Researcher: The target is an RNase H type-1 domain-containing protein from Acereae, possibly a single domain of it: MADLKNCSIAWNPPAQEWIKLNVDGSRNPVLGTIAAGGVIRDHRKKWLSGFALNKGTDSVNEAEVWGIFEGLKLVWKEGHKKVVVESDSQNVVLLLTKTSSINHPLLSIIQACKDMIACDWSCHILHAYRETNRVDDGLACLGHSLDLGITIFKGPPSQIIGVLEDDFKGTSFARRVPIL

The starting binder is a 125-residue nanobody: QVQLVESGGGSVQAGGSLRLSCAASGSTNKVAAYGWFRQAPGKEREGVAALSVPYGTTYYANSVKGRFTVSLDNAKNTVYLQMNSLKPEDTALYYCAAILVFPDDYLNPDEYDYWGQGTQVTVSA

Modelled complex:
């Protein structure tokens, strides 16, 4: 077992000229519904746009991939050319950054994300720890209670103001990570 | 892909300064990180400084911290290495490198896929 150490982690803004898209998925196990949420912020930590997605009842457990797809479409529609995407799912990040095709061709959302990433823009995807992904988590949870489909927020909804302010202040969290 | 051309090398006396440039062309919008590496005769290539493009984070070898600064001019697609307080042990062939995915170790040359031809820096005592 590798040794562990405590690290201080926080949400950090992207470089100047870049925007950061944080995405999270949510599943309501009682209702069997899935939802996703995402937030777009700039190098000054400013909220540019956010969304929540209610996918309804769905047998396919891919909420975060749907969130990334809808988030990328929103980023593109708003005219941003330099985006870094953060997801707290290492598996989803690996799926979207591998060159290999997935085995299920009828399930095309992963390929749609890969196609968006490969467009003529600067688009990178990276894993983020769940403690730094709280705004989009809040939006994802909100999605279960909204109308089916995507809801776009020009300004932050009240449910996530507290976590948004935490990220703006640079609130840090202790996390045990492997020593490298 | 990505093509990298270094310039700005030359000879200086110890304590002097040089600014290296690395002009990037091709699929530069896909670059996740740039790095500066150096190789002295008879030695292995070693990491000097590196930069994460979307985050702007910089990384430095201990031997150059406080003396060297890496930066990126997005408009010109040009990476710079400002080298101050140069020492004879900084004498080496300096390479610019790029990678299209985030590396685990920004100063590990084995992680970089695209390389320039190098520019010589010579620091005399």
């Amino acid at each position: 077992m590798a040794d562990l150490k405590n690290c201080s982690i926080a949400w950090n803004p992207p470089a100047q000229e870049w925007i950061k898209l944080n995405v999270d998925g949510s599943r309501n196990p009682v209702l069997g519904t899935i939802a996703a949420g995402g937030v777009i912020r700039d190098h000054r930590k400013k909220w540019l746009s956010g969304f929540a997605l209610n996918k309804g009842t769905d047998s396919v457990n891919e909420a975060e991939v749907w969130g990334i797809f809808e988030g990328l479409k929103l980023v593109w529609k708003e005219g941003h050319k330099k985006v870094v995407v953060e997801s707290d799912s290492q598996n989803v990040v690996l799926l979207l950054t591998k060159t290999s095709s997935i085995n299920h061709p009828l399930l095309s959302i992963i390929q749609a994300c890969k196609d968006m990433i490969a467009c003529d823009w600067s688009c990178h995807i990276l894993h983020a720890y769940r403690e730094t992904n709280r705004v989009d988590d809040g939006l994802a949870c909100l999605g279960h209670s909204l109308d089916l489909g995507i809801t776009i927020f020009k300004g932050p909804p009240s449910q996530i103001i507290g976590v948004l302010e935490d990220d703006f202040k640079g609130t840090s969290f202790a996390r045990r990570v492997p020593i490298l | 892909q990505v093509q990298l051309v270094e310039s700005g090398g030359g000879s200086v006396q110890a304590g002097g300064s040089l600014r290296l440039s690395c002009a990037a062309s091709g699929s530069t919008n896909k670059v996740a990180a740039y790095g500066w590496f150096r190789q002295a005769p008879g030695k292995e290539r070693e990491g000097v400084a590196a930069l994460s493009v979307p985050y702007g984070t910089t990384y430095y070898a201990n031997s150059v911290k406080g003396r060297f600064t890496v930066s990126l001019d997005n408009a010109k697609n040009t990476v710079y290495l400002q080298m101050n307080s140069l020492k004879p042990e900084d004498t080496a062939l300096y390479y610019c490198a790029a990678i299209l995915v985030f590396p685990d170790d920004y100063l590990n040359p084995d992680e970089y896929d695209y390389w320039g031809q190098g520019t010589q820096v010579t620091v005399s005592a």

Where do they meet, numbering each chain sequentially rather than by an antibody scheme?

Modeller: The site centres on the target's strand residues Val84, His124 and Leu126, with Trp18 in a nearby loop. In the nanobody's CDR1, Asn29 hydrogen-bonds to the target's Asp120 and Lys30 to the backbone of Ile117, Cys119 and Trp121. The backbones of nanobody Asn29 and Val31 bond to target Ser122 and His124. CDR2 lays Val53, Pro54 and Tyr55 over the target's Trp18, Val84 and Leu126, and CDR3 adds Phe102.

Every structure and outcome here is a computed prediction, with no binding measurements behind it. Each mutant is compared with the template, meaning the best nanobody so far.

Researcher: Should I expect Pro54 to Tyr with Gly56 to Phe, both in CDR2, to leave binding intact or change it?

Modeller: Expect a large change for the worse. Pro54 rests against the target's Trp18, Val84 and His124 and shares a backbone hydrogen bond with Ala15, which Gly56 only grazes. The mutant has no reliable docking. Two aromatic rings may overfill this turn, though I can't separate their effects.

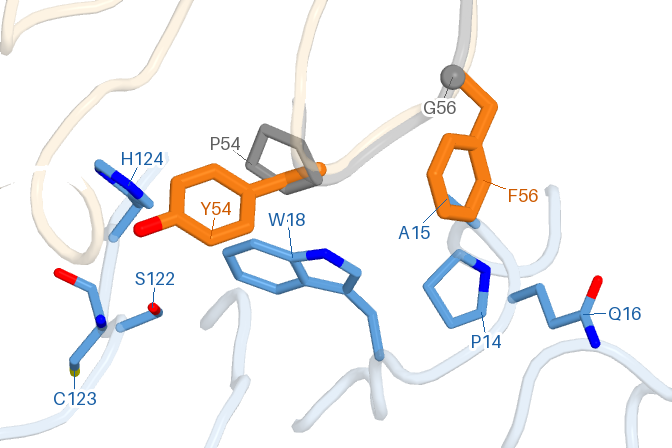
Pro54 to Tyr and Gly56 to Phe, overlaid on the template's pose near target Ala15, Trp18 and His124, with old side chains gray, new ones orange and target residues blue. In every panel, a dashed line is a polar contact in that particular model; the text counts only contacts that most of the models share.

Researcher: Is Asn29 to Leu with Tyr55 to Trp an upgrade?

Modeller: No, a steep predicted downgrade. Leucine cannot make Asn29's side-chain hydrogen bond to the target's Asp120. Tyr55 lies against the target's Lys20, Val84 and Leu126 and bonds to Glu86, and tryptophan is bulkier and lacks its hydroxyl. No convincing complex emerges, and either mutation could be responsible.

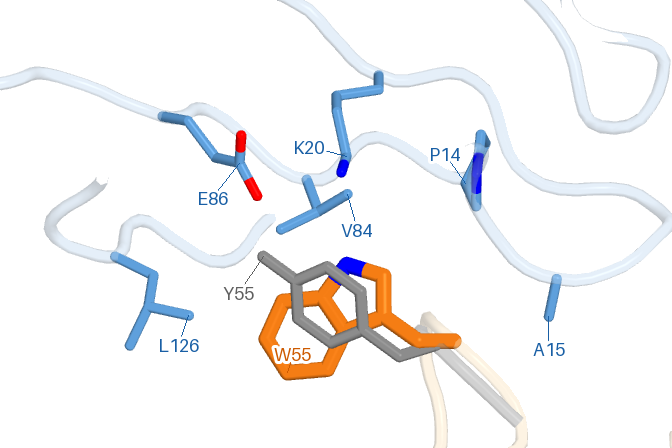
Tyr55 to Trp, overlaid on the template's pose beside target Lys20, Val84, Glu86 and Leu126.

Researcher: Rate Tyr55 to Leu by itself.

Modeller: Beneficial, by the prediction. Leucine gives up the target's Glu86 and Lys20 but keeps touching Val84 and Leu126. I infer that fitting this nonpolar patch matters more than the hydrogen bond, perhaps because glutamate is already well satisfied by water. This mutant becomes the template.

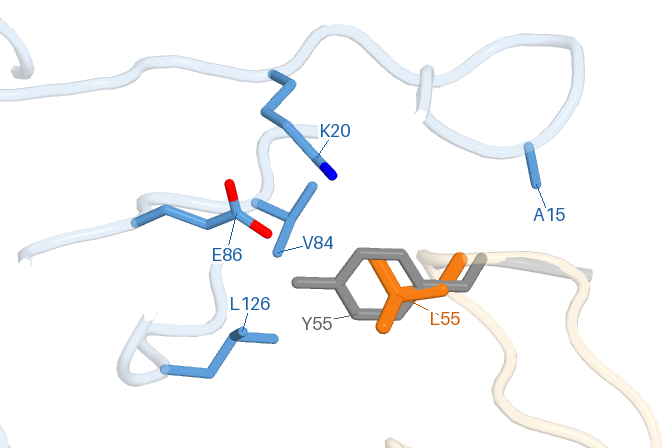
Tyr55 to Leu among target Lys20, Val84, Glu86 and Leu126.

Researcher: Would Phe102 to Val with Tyr106 to Leu, in CDR3, change binding?

Modeller: Yes, for the better, as modelled. In the template, Phe102 covers the target's His124 and Leu126, whereas valine reaches only Leu126. Position 106 has no lasting target contact either way. Meanwhile the nanobody's Ala32 settles against His124, and its Leu55 leaves Val84. Removing the ring at 102 may let CDR1 sit closer, but neither mutation can claim the gain alone. Both join the template.

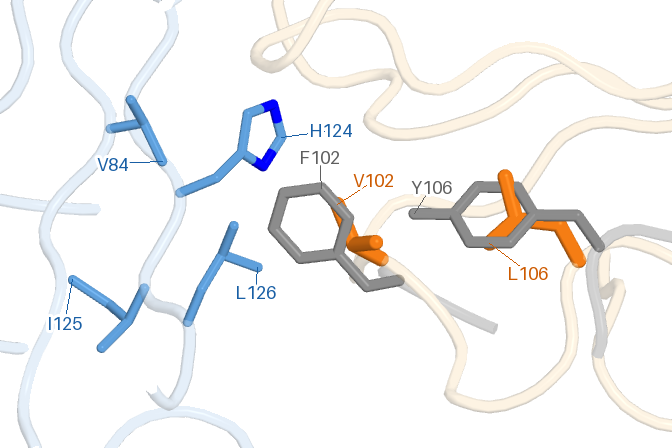
Phe102 to Val and Tyr106 to Leu, with target Val84, His124 and Leu126.

Researcher: Does Ala32 to Tyr with Pro54 to Met count as an upgrade?

Modeller: No, it is predicted to be a major downgrade. Ala32 in CDR1 and Pro54 in CDR2 both lean on the target's His124, and once both are enlarged the nanobody finds no dependable position. Crowding is plausible, as is losing proline's restraint on the backbone.

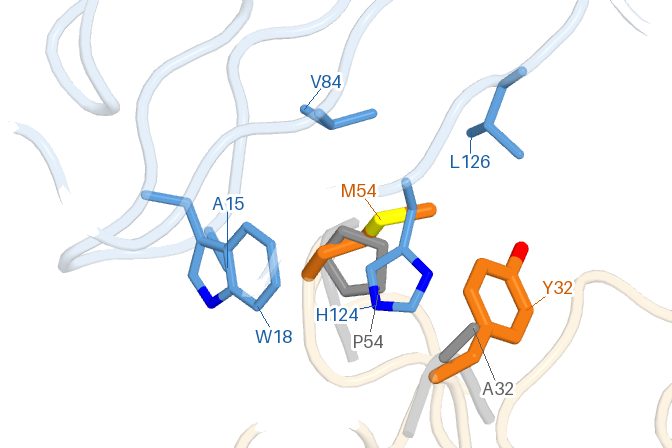
Pro54 to Met and Ala32 to Tyr near target Trp18, Val84 and His124.

Researcher: How would you rate Val31 to Phe with Val102 to Pro?

Modeller: Most likely harmful to predicted binding. Phe31 keeps valine's backbone hydrogen bond to the target's His124 without adding a contact for its ring, and Pro102 still meets Leu126. The contacts don't explain the loss.

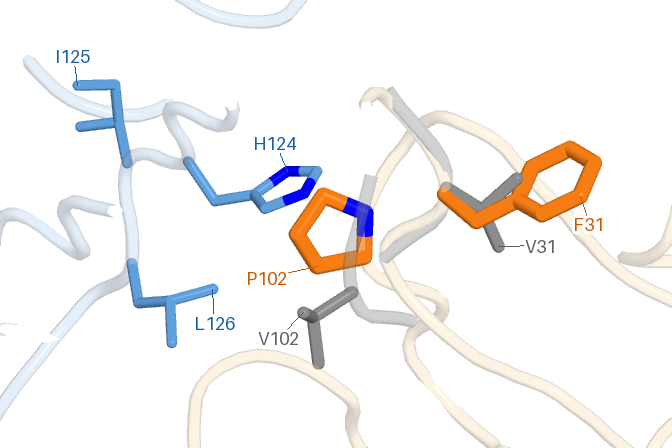
Val102 to Pro and Val31 to Phe beside target His124 and Leu126.

Researcher: Should I expect Ala32 to His with Val102 to Ile to leave binding intact?

Modeller: No, expect it to become much worse. Histidine extends alanine's contact with the target's His124 to Leu126 as well, while isoleucine stays on Leu126 as valine does. Two larger side chains may be competing for the same space. Touching more of the target need not mean fitting it better.

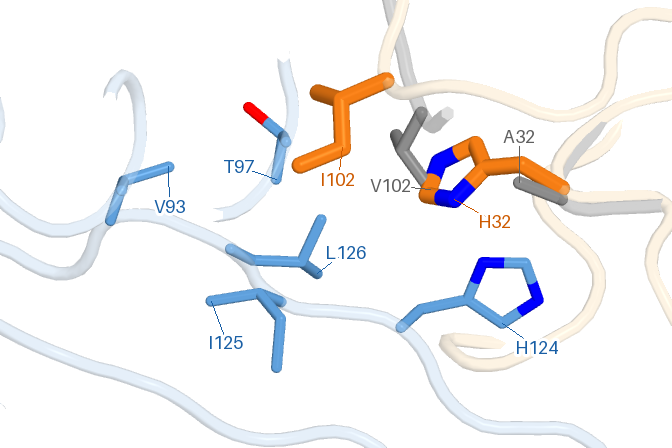
Val102 to Ile and Ala32 to His with target Thr97, His124 and Leu126.

Researcher: Is Ala32 to Asp with Pro54 to Ser an upgrade?

Modeller: No, a severe downgrade in the prediction. The template's contacts around the target's His124 give way to an uncertain docking. These replacements are small, so bulk is probably not the whole story. Aspartate brings a charge that is costly to bury, and serine offers Trp18 and Val84 neither proline's nonpolar ring nor its rigidity.

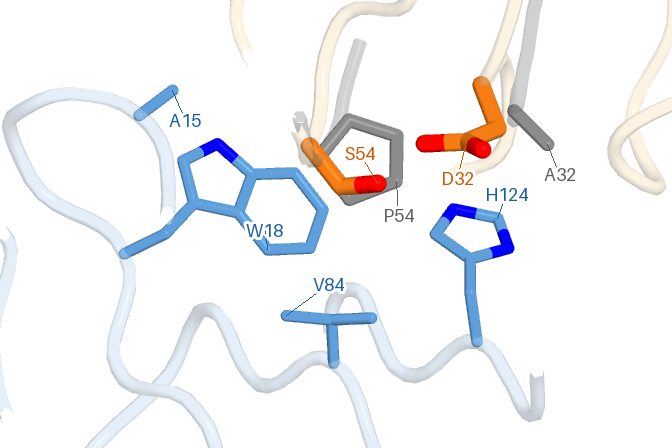
Pro54 to Ser and Ala32 to Asp near target Ala15, Trp18, Val84 and His124.

Researcher: Rate Leu55 to Val.

Modeller: Harmful, the prediction suggests. Leucine sits against the target's Leu126, while the shorter valine merely brushes it, along with Pro13, Pro14 and Ala15. Being nonpolar seems insufficient here without the reach.

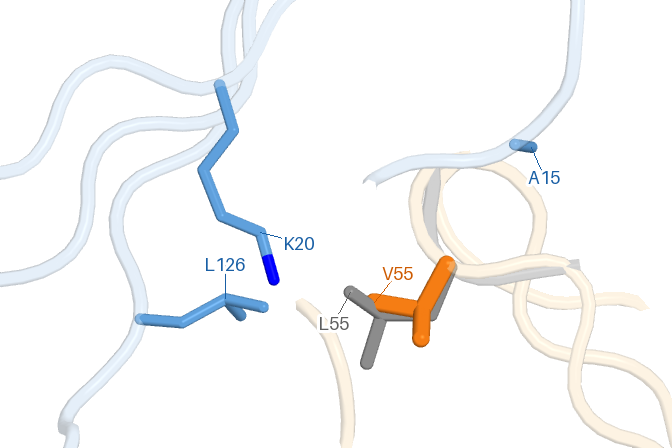
Leu55 to Val beside target Ala15, Lys20 and Leu126.

Researcher: What should I expect from Asn29 to Leu with Leu55 back to Tyr?

Modeller: A change for the worse in predicted binding. Leu29 keeps the backbone bond to the target's Ser122 and lies against Asp120 and Trp121, but loses the hydrogen bond to Asp120. Tyr55 regains Lys20, Val84 and Glu86. Tyrosine already trails leucine in the earlier single mutant, so it may account for this loss, leaving the cost of Leu29 uncertain.

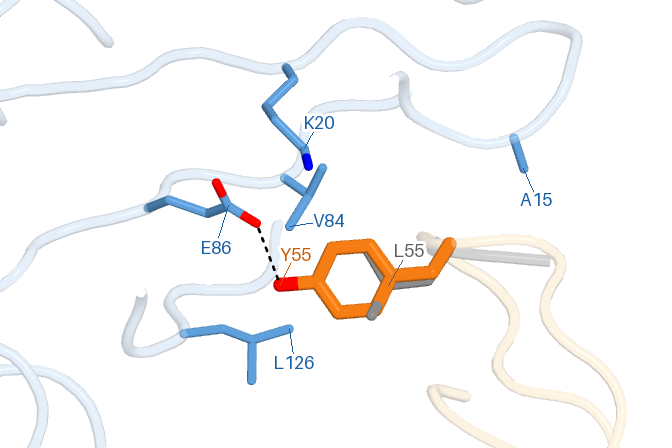
Leu55 to Tyr among target Lys20, Val84, Glu86 and Leu126.

Researcher: Is Ser52 to Asn with Val53 to Ile, in CDR2, an upgrade?

Modeller: Yes, a predicted upgrade. Neither serine nor asparagine at 52 holds a contact with the target, and isoleucine rests on the target's Trp18 just as valine does. Its extra carbon may cover that ring better, or asparagine may steady the loop, but the contacts don't settle it. The template takes both.

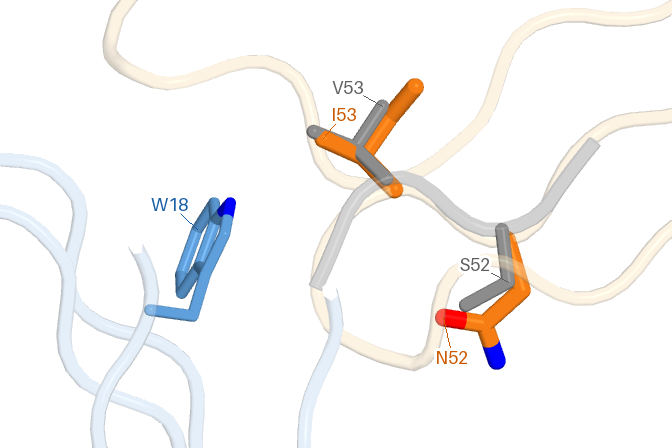
Val53 to Ile and Ser52 to Asn beside target Trp18.

Researcher: Rate Pro54 to Leu alone.

Modeller: Very harmful, as computed. Leucine keeps proline's backbone bond to the target's Ala15 and its contacts with Trp18, Val84 and His124, even adding Leu126. But other nanobody residues pay: Val31 loses its backbone bond to His124, Ala32 comes off His124, and Ile53 comes off Trp18. I infer that the compact proline lets both loops seat together, whereas leucine props them away.

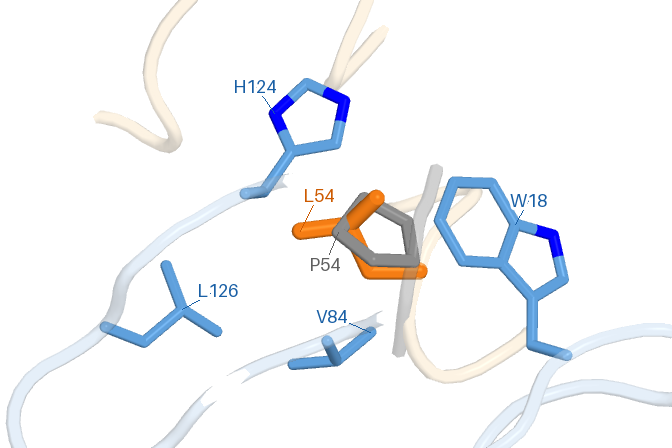
Pro54 to Leu among target Trp18, Val84, His124 and Leu126.

Researcher: Would Leu55 to Pro with Leu100 to Pro leave binding intact?

Modeller: No, it is expected to suffer badly. Leu55 supplies contact with the target's Leu126, while Leu100 in CDR3 only skims His124. With the prolines, no trustworthy arrangement appears. Proline restricts the backbone and removes its hydrogen-bond donor, so either loop might be distorted.

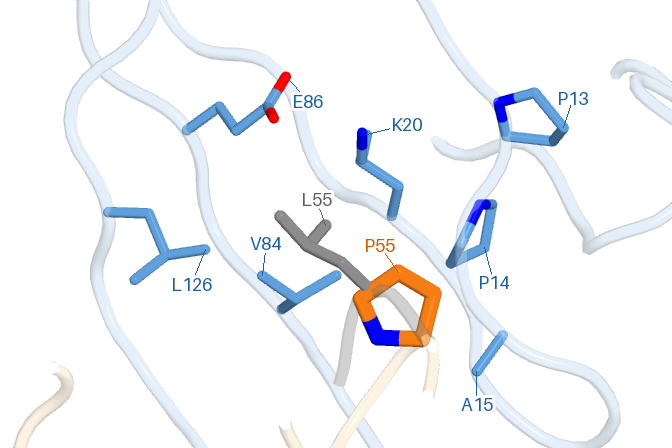
Leu55 to Pro, overlaid on the template's pose near target Ala15, Val84 and Leu126.

Researcher: Is Ala32 to Lys an upgrade?

Modeller: No, a large predicted downgrade. Alanine's methyl group lies against the target's His124, and lysine there is enough to leave the docking unresolved. The space probably suits only a small side chain, which fits the results with tyrosine, histidine and aspartate, though each of those comes with a second mutation.

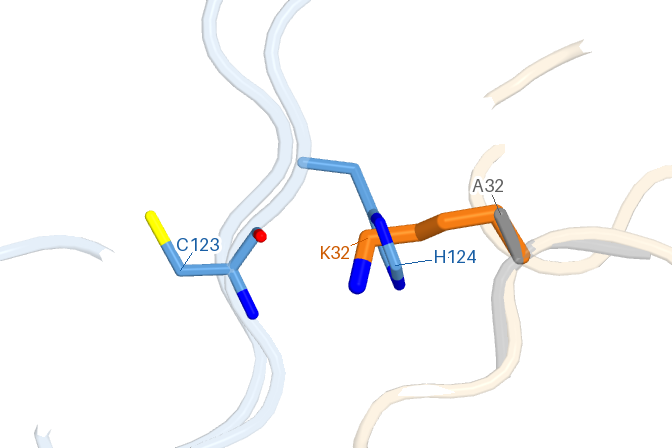
Ala32 to Lys, overlaid on the template's pose beside target Cys123 and His124.

Researcher: Rate Ala32 to Gln with Pro54 to Leu.

Modeller: Strongly harmful, most likely, going by the prediction. Both original residues touch the target's His124, and the mutant has no credible bound position. Leu54 is damaging alone but still docks, so glutamine may add to the trouble despite being uncharged.

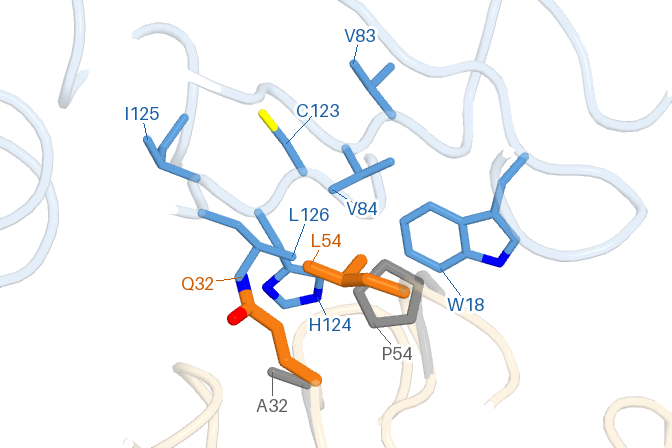
Pro54 to Leu and Ala32 to Gln, overlaid on the template's pose near target Trp18, Val84, His124 and Leu126.

Researcher: Which design is best overall?

Modeller: The one carrying Ser52 to Asn, Val53 to Ile, Tyr55 to Leu, Phe102 to Val and Tyr106 to Leu. It is predicted to be far better than the start, with a confidently modelled interface. Its sequence is: QVQLVESGGGSVQAGGSLRLSCAASGSTNKVAAYGWFRQAPGKEREGVAALNIPLGTTYYANSVKGRFTVSLDNAKNTVYLQMNSLKPEDTALYYCAAILVVPDDLLNPDEYDYWGQGTQVTVSA

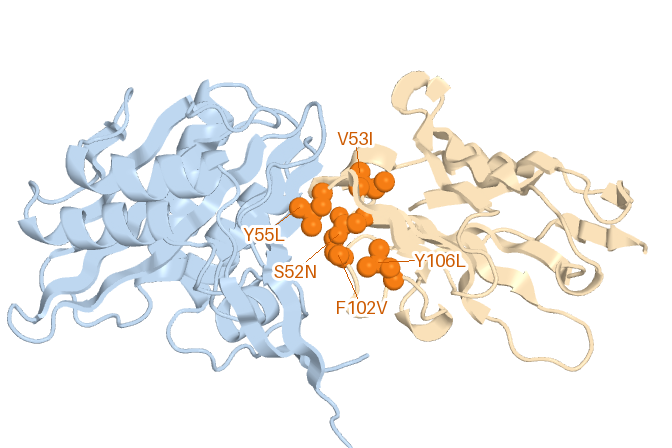
The final complex, with the target pale blue, the nanobody pale orange and side chains that differ from the start as orange spheres.

Researcher: So what does this target want from a binder?

Modeller: The predictions favor a close fit of modest nonpolar side chains beside a row of hydrogen bonds. In CDR1, the best design keeps Asn29 bonded to the target's Asp120, Lys30 to the backbone of Ile117, Ala118, Cys119 and Trp121, and its own backbone to Ser122 and His124. The nanobody's Ala32 and Pro54 appear least tolerant of change, with alanine on the target's His124 and proline on Trp18, Val84 and His124. Around them, aliphatic residues are favored: Ile53 on the target's Trp18, Leu55 and Val102 on Leu126, and Val101 on Thr97.

The predictions argue against larger or charged residues at 32, replacing the proline at 54, and either shortening Leu55 or making it aromatic. New loop prolines also fare poorly, though only in paired mutations. An added contact seems worth little if it unseats the neighbouring residues.